Nanobody variants against a bacterial PIN domain-containing protein

The target was a bacterial PIN domain-containing protein: MNGIADTGFLVAFAARRDRFFPWAHALAERVEEPLLTCEPVLAEAAFHLRNSALVLRMLETGLVRVAFAIESHQSRLTALAKRYADQAPDLADLCLIRLSELHPKLPVITVDGDFRVYRRNGREAIPVIMPPGR

The starting nanobody, numbered sequentially along its chain, was: QVQLQESGGGSVQAGGSLRLSCVASGSILSILFMDWYRQAPGKQRELVAGIWDSGRTIYGDFVKGRFTISRDNAKNTVYLQMDSLKPEDTAVYYCAALFLISEGILVLYWGHGTQVTVSS

The two are predicted to dock like this:
Amino acid sequence: MNGIADTGFLVAFAARRDRFFPWAHALAERVEEPLLTCEPVLAEAAFHLRNSALVLRMLETGLVRVAFAIESHQSRLTALAKRYADQAPDLADLCLIRLSELHPKLPVITVDGDFRVYRRNGREAIPVIMPPGR
Amino acid sequence: QVQLQESGGGSVQAGGSLRLSCVASGSILSILFMDWYRQAPGKQRELVAGIWDSGRTIYGDFVKGRFTISRDNAKNTVYLQMDSLKPEDTAVYYCAALFLISEGILVLYWGHGTQVTVSS
Repeated sequence: MNGIADTGFLVAFAARRDRFFPWAHALAERVEEPLLTCEPVLAEAAFHLRNSALVLRMLETGLVRVAFAIESHQSRLTALAKRYADQAPDLADLCLIRLSELHPKLPVITVDGDFRVYRRNGREAIPVIMPPGR
Repeated sequence: QVQLQESGGGSVQAGGSLRLSCVASGSILSILFMDWYRQAPGKQRELVAGIWDSGRTIYGDFVKGRFTISRDNAKNTVYLQMDSLKPEDTAVYYCAALFLISEGILVLYWGHGTQVTVSS
């Protein structure tokens, strides 16, 4: 399968003590191509892990690839930021919504249940892969 | 809520066989794949075998034809037939599955694990 990786997935994959570490590795075993992501997600993951080298290694080993250029999508990202102002989305969230619009068959792999409030292409639900939880 | 329950673990002598079962229950639209993982003390979990809803299978390299995964979609059950068991197969075996629980929402669940012990 293929997908779009959010920050929480990358952190869970890299941090052995993360409660979602087994979940992230089980999904990685089933991924057949590099997961799509964006540079804001990579920056967030590097910050949370306190280790940029781990994130750079995810690119080198082919766990992820950057498939997004913010400047090419600025108008759409600005519209999304305005639409979802009440959710206070970070830049990574906006980029992930736009990535889902560009790759409509790919689920967003996320640990954040709050991501499910976003819609793509107006009113369309964004497909997600999540860990179990309440 | 979805649950996975493993069974069939136990102790056997080297060269013996065991059959593990994992039953999925709860509010499920479909199950995209069901997997077996194992974890020995101090080791990372590793993929043993997996099966897609299509019946397509994958196996960890260490299996080398000794194990066979199968699936009964009517019972939401996955089986692992383990033959020619070796002491190095001693581990806790976990079921994992990717469930479609509602439109556009996929969730990967883990079972609680079942102990397999292989004596020399």

All structures and binding effects were computed rather than measured.

The first design combined L98F and L108I in CDR3. L98 lay against target I129, while L108 touched W23, A26 and L27 on a target helix and shared a backbone hydrogen bond with target M130. Engineered into the starting sequence, the pair greatly loosened predicted binding. No reliable bound structure emerged, and neither mutation could be blamed separately.

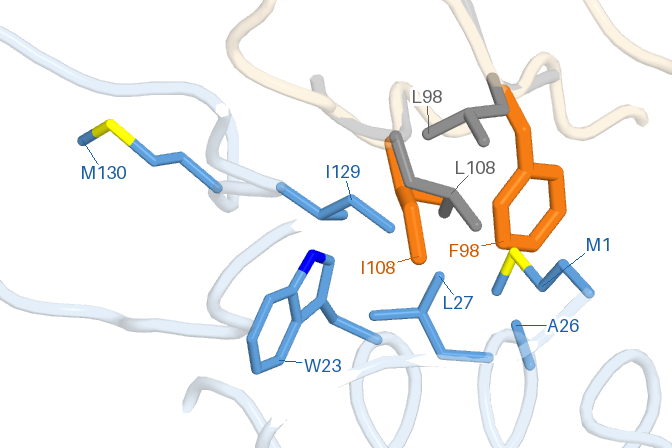
L98F and L108I are laid onto the parent's pose near target W23, L27 and I129, with old side chains gray, new ones orange and target residues blue. Here and below, any dashes link polar atoms that lie close in one sampled model; a bond that most other predictions lack is treated as absent in the text.

L106I changed a CDR3 leucine that rested on target I129 and paired its backbone with target V128 and M130. With this mutation, predicted affinity fell. Isoleucine kept those contacts, but binder L98 lost its hold on target I129. Branching next to the backbone may have disturbed the packing around that shared partner.

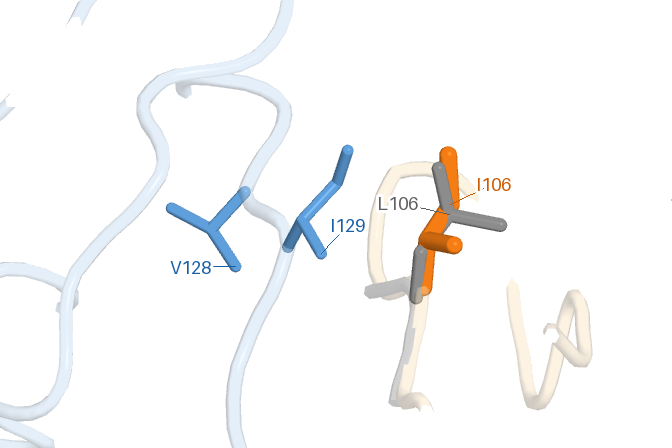
L106I is shown beside target V128 and I129.

The next design paired L106V, at the same leucine, with R56K in CDR2, where the arginine formed a salt bridge with target E32. Recognition was expected to deteriorate sharply should both be made. The complex was too uncertain to interpret, although valine shares isoleucine's early branch and may have posed a similar problem.

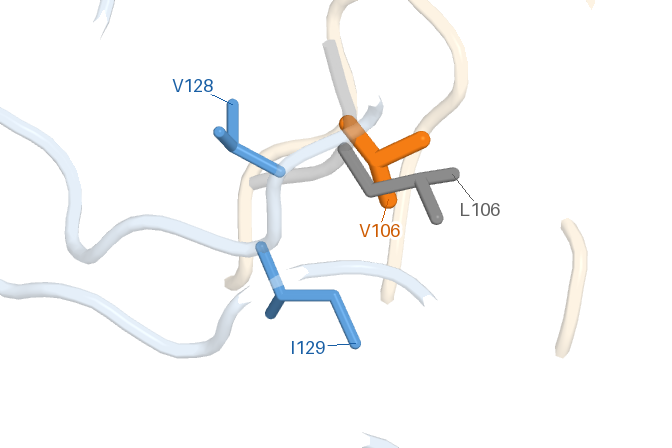
L106V is laid onto the parent's pose beside target V128 and I129.

G104N and L106F changed two CDR3 residues along the target strand: G104 offered only a backbone hydrogen bond to target V128, and L106 packed against target I129. Together they tightened predicted binding greatly, and this design became the parent sequence. With the backbone pairing intact, N104 reached target A125 and I126 and hydrogen-bonded to the latter's backbone, while F106 covered target V128 as well as I129. Binder Y37 also gained contact with target E29. A broad ring plausibly suited the hydrophobic strand, though this design could not divide the credit.

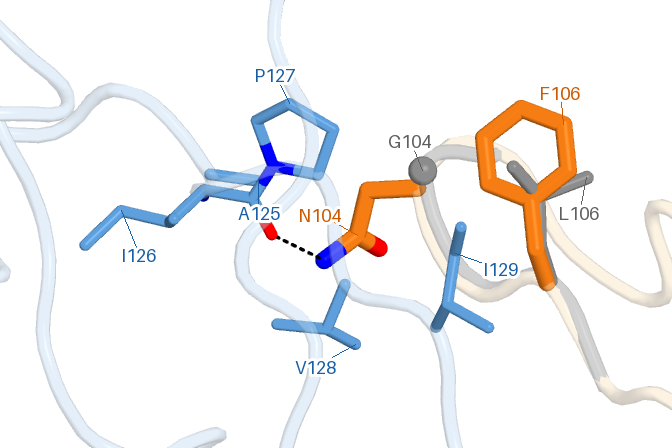
G104N and L106F are shown along target A125 to I129.

L108F enlarged the leucine seated against target W23, A26 and L27. With it, predicted affinity fell steeply. The phenylalanine kept those partners and even added a backbone hydrogen bond to target W23, so the contacts alone did not explain the loss. The ring may have been a poor shape for the site.

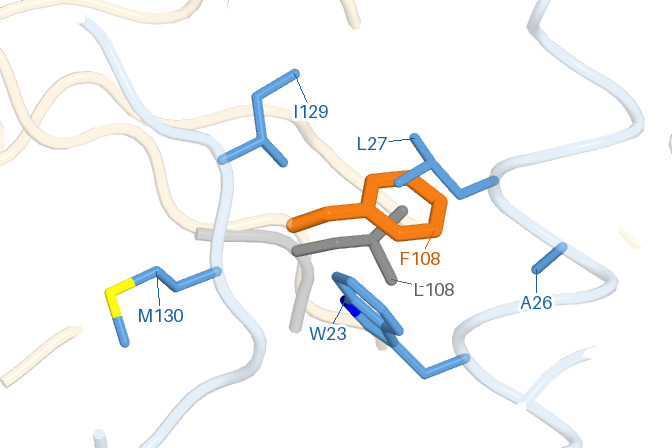
L108F is shown among target W23, A26, L27, I129 and M130.

L98K put a charge in place of the leucine touching target I129. Recognition was predicted to deteriorate severely. The nanobody found no dependable placement, perhaps because burying a lysine against a hydrophobic side chain is costly.

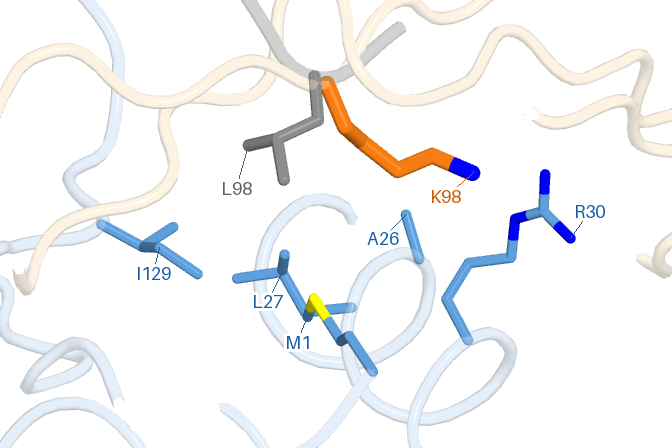
L98K is laid onto the parent's pose near target L27, R30 and I129.

G50D changed a CDR2 glycine that only grazed target R30, and L108Y changed the leucine on the target helix. Built into the parent sequence, they greatly loosened modelled binding. There was no trustworthy complex to inspect. The result echoed the earlier ring at 108, but the aspartate could also have contributed.

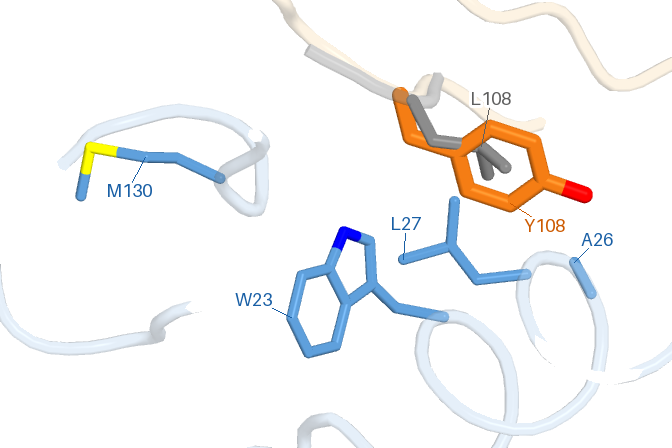
L108Y is laid onto the parent's pose among target W23, A26, L27 and M130.

I51S, at a CDR2 residue with marginal contact to target R30, came with L98F, at the leucine on target I129. With these mutations, predicted affinity dropped far below the parent's. The binding geometry was unresolved. Phenylalanine may have crowded the interface, or serine may have removed support from CDR2.

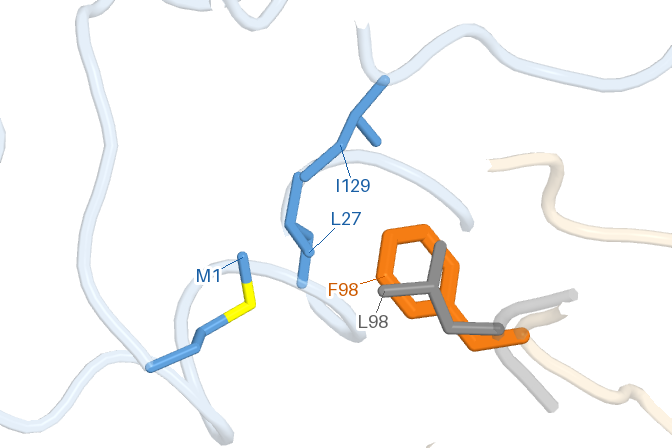
L98F is shown near target M1, L27 and I129.

W52D replaced a CDR2 tryptophan that leaned on target M1 and R30. Recognition was predicted to improve, and the mutation joined the parent sequence. D52 hardly reached target R30. Binder N104 gained target P127 but lost its hydrogen bond to I126, binder D35 lost its packing on target R30, and binder Y37 lost a hydrogen bond to target A26. These shifts did not readily explain the gain. Removing bulk near the arginine may have helped, as might the negative charge, although D52 formed no salt bridge.

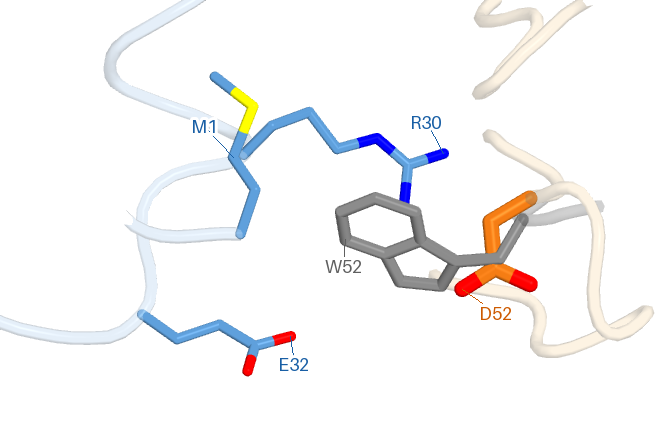
W52D is shown near target M1, R30 and E32.

L98F was then paired with I105V. In the parent, L98 touched target I129, and I105, also in CDR3, touched target R116 and V128. The pair weakened computed binding greatly. No credible complex resulted. Every design carrying L98F had now fared this way, suggesting little room for a ring there, though the mutation was never tested alone.

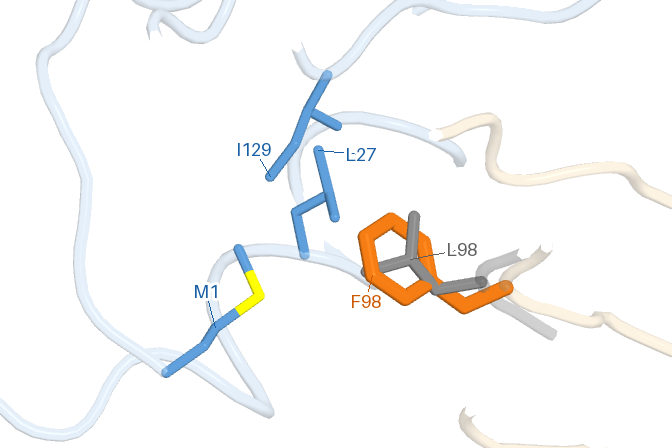
L98F is shown with target M1, L27 and I129.

L108V shortened the leucine lying on target W23, A26 and L27. With it, predicted affinity fell sharply. Valine no longer reached target A26, and binder I105 and V107 lost target V128 and P131, respectively. A new backbone hydrogen bond from binder I51 to target R30 did not compensate. The smaller side chain probably underfilled the site and unsettled its CDR3 neighbors.

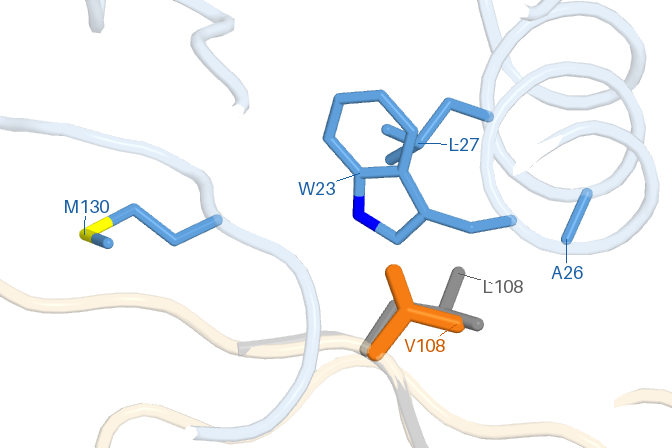
L108V is shown among target W23, A26, L27 and M130.

I101V altered a CDR3 residue with no lasting target contact, and F106Y added a hydroxyl to the ring over target V128 and I129. Recognition was expected to improve, and both were carried into the parent sequence. V101 remained without a consistent partner, and Y106 made the same contacts as phenylalanine, leaving no visible cause for the gain.

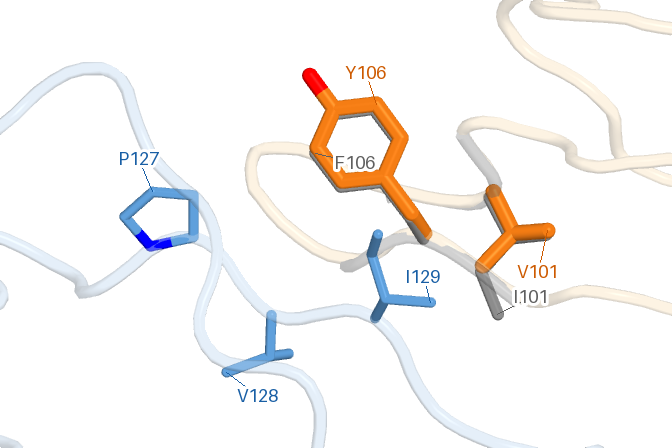
I101V and F106Y are shown with target P127, V128 and I129.

I58W enlarged a CDR2 residue resting on target R30, while L108F again enlarged the leucine on the target helix. Introduced together, they loosened predicted binding greatly. Both rings kept the old partners, but binder Y37 lost target E29 and binder V107 lost target P131. Since L108F had been damaging alone, this said little about the tryptophan.

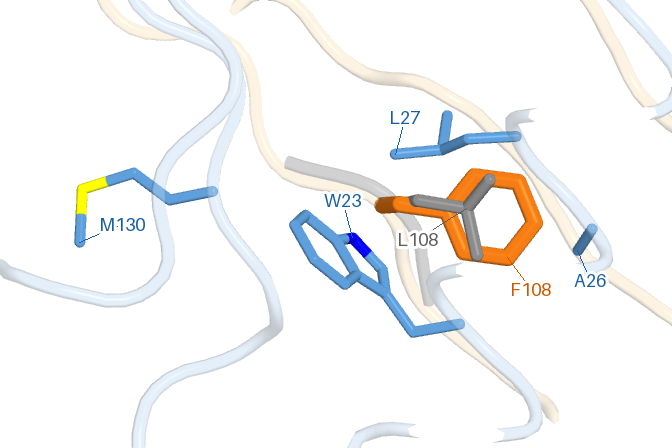
L108F is shown with target W23, A26, L27 and M130.

Y106F removed the hydroxyl from the ring on the target strand, and L108H replaced the leucine touching target W23, A26 and L27. With both, modelled affinity fell steeply. F106 held its contacts, but H108 lost target A26 and binder V107 lost target P131, although binder Y37 regained its hydrogen bond to the target A26 backbone. A flat, polar histidine was probably a poor match for this hydrophobic patch.

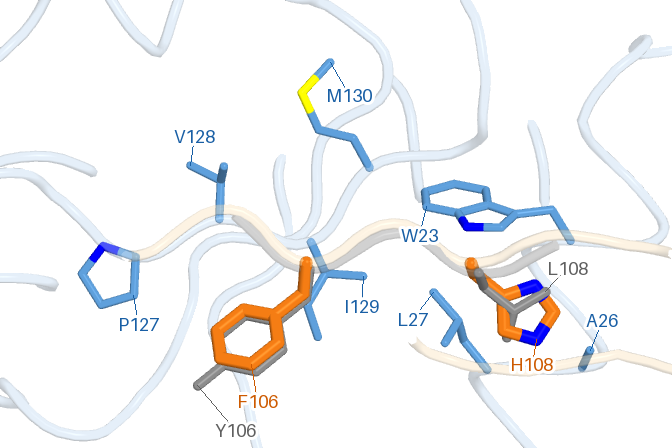
Y106F and L108H are shown with target W23, A26, L27 and P127 to M130.

D52N neutralized the aspartate at the edge of target R30, and N104G removed the side chain touching target A125 and P127. Recognition was predicted to continue essentially unaltered, and the parent sequence was retained. N52 stayed peripheral, and G104 kept only the backbone bond to target V128. Unless the two effects cancelled, neither the charge at 52 nor the side chain at 104 mattered much here. That pointed to the ring at 106 and the removal of W52 as the likelier sources of the earlier gains.

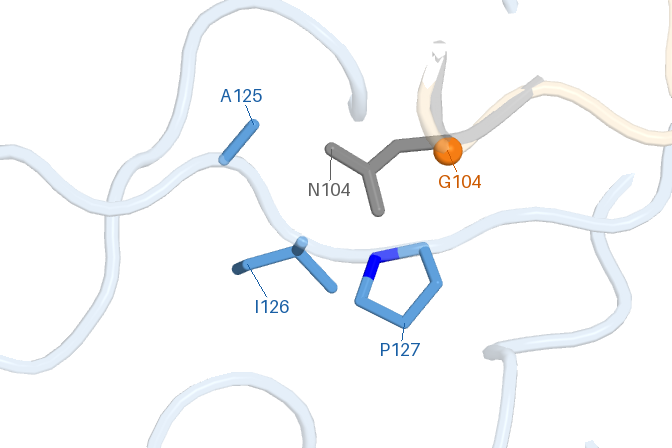
N104G is shown beside target A125, I126 and P127.

Y106F was next made alone, at the tyrosine covering target V128 and I129. Placed in the parent sequence, it loosened predicted binding. The contacts were unchanged, but the comparison isolated a benefit from the hydroxyl, perhaps because a polar tip suited a partly exposed ring.

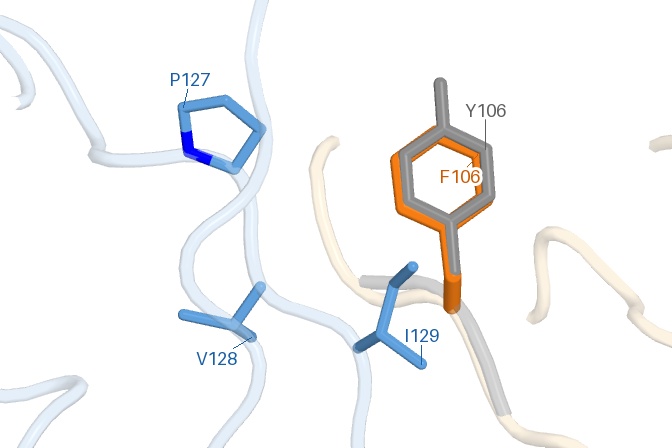
Y106F is shown beside target P127, V128 and I129.

I58V trimmed the CDR2 isoleucine that lay against target R30. With it, predicted affinity stayed about where it was, and the mutation was not kept. Valine made no persistent target contact, so that packing apparently contributed little.

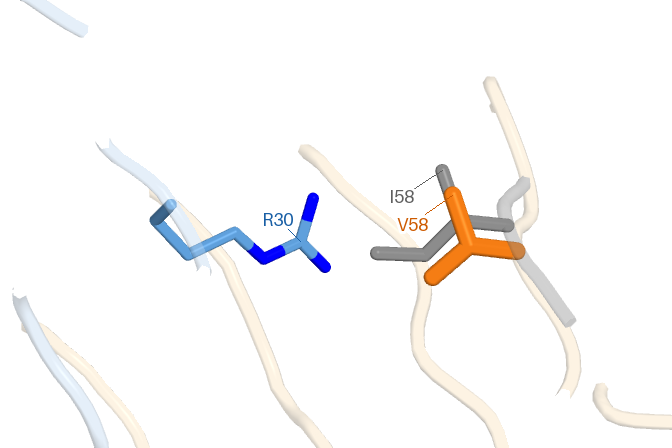
I58V is shown near target R30.

The best design carried W52D, I101V, G104N and L106Y. Its interface was modelled with confidence, and it was predicted to bind far better than the start: QVQLQESGGGSVQAGGSLRLSCVASGSILSILFMDWYRQAPGKQRELVAGIDDSGRTIYGDFVKGRFTISRDNAKNTVYLQMDSLKPEDTAVYYCAALFLVSENIYVLYWGHGTQVTVSS

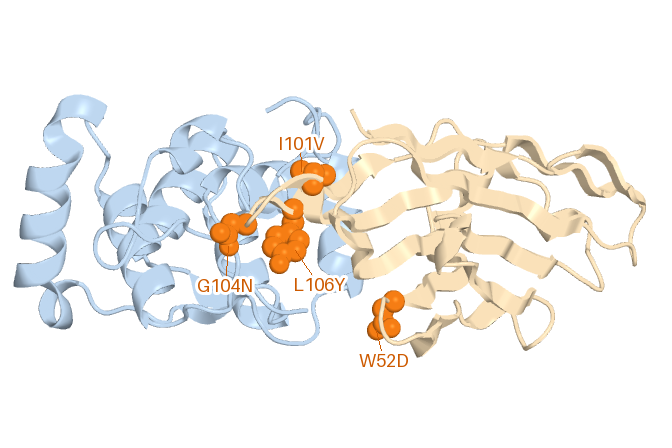
The final complex is shown with the target pale blue, the binder pale orange and the side chains that differ from the start as orange spheres.

Overall, the predictions favored a CDR3 whose backbone at 104, 106 and 108 paired with target V128 and M130, supported by closely fitting hydrophobic side chains. Binder position 108 was best as leucine against target W23, A26 and L27, and 98 as leucine against target I129. Position 106 preferred an aromatic ring over target V128 and I129, with tyrosine ahead of phenylalanine. Around this core lay contacts never tested by mutation: binder F33 and the D35 salt bridge at target R30, framework Y37 and W110 on the target helix, and binder V107 and Y109 near target P132.

Binder position 52 appeared to prefer a small polar residue to tryptophan, while 58 and 104 seemed tolerant of smaller side chains. The predictions argued against rings or valine at 108, lysine and probably phenylalanine at 98, and side chains branching next to the backbone at 106.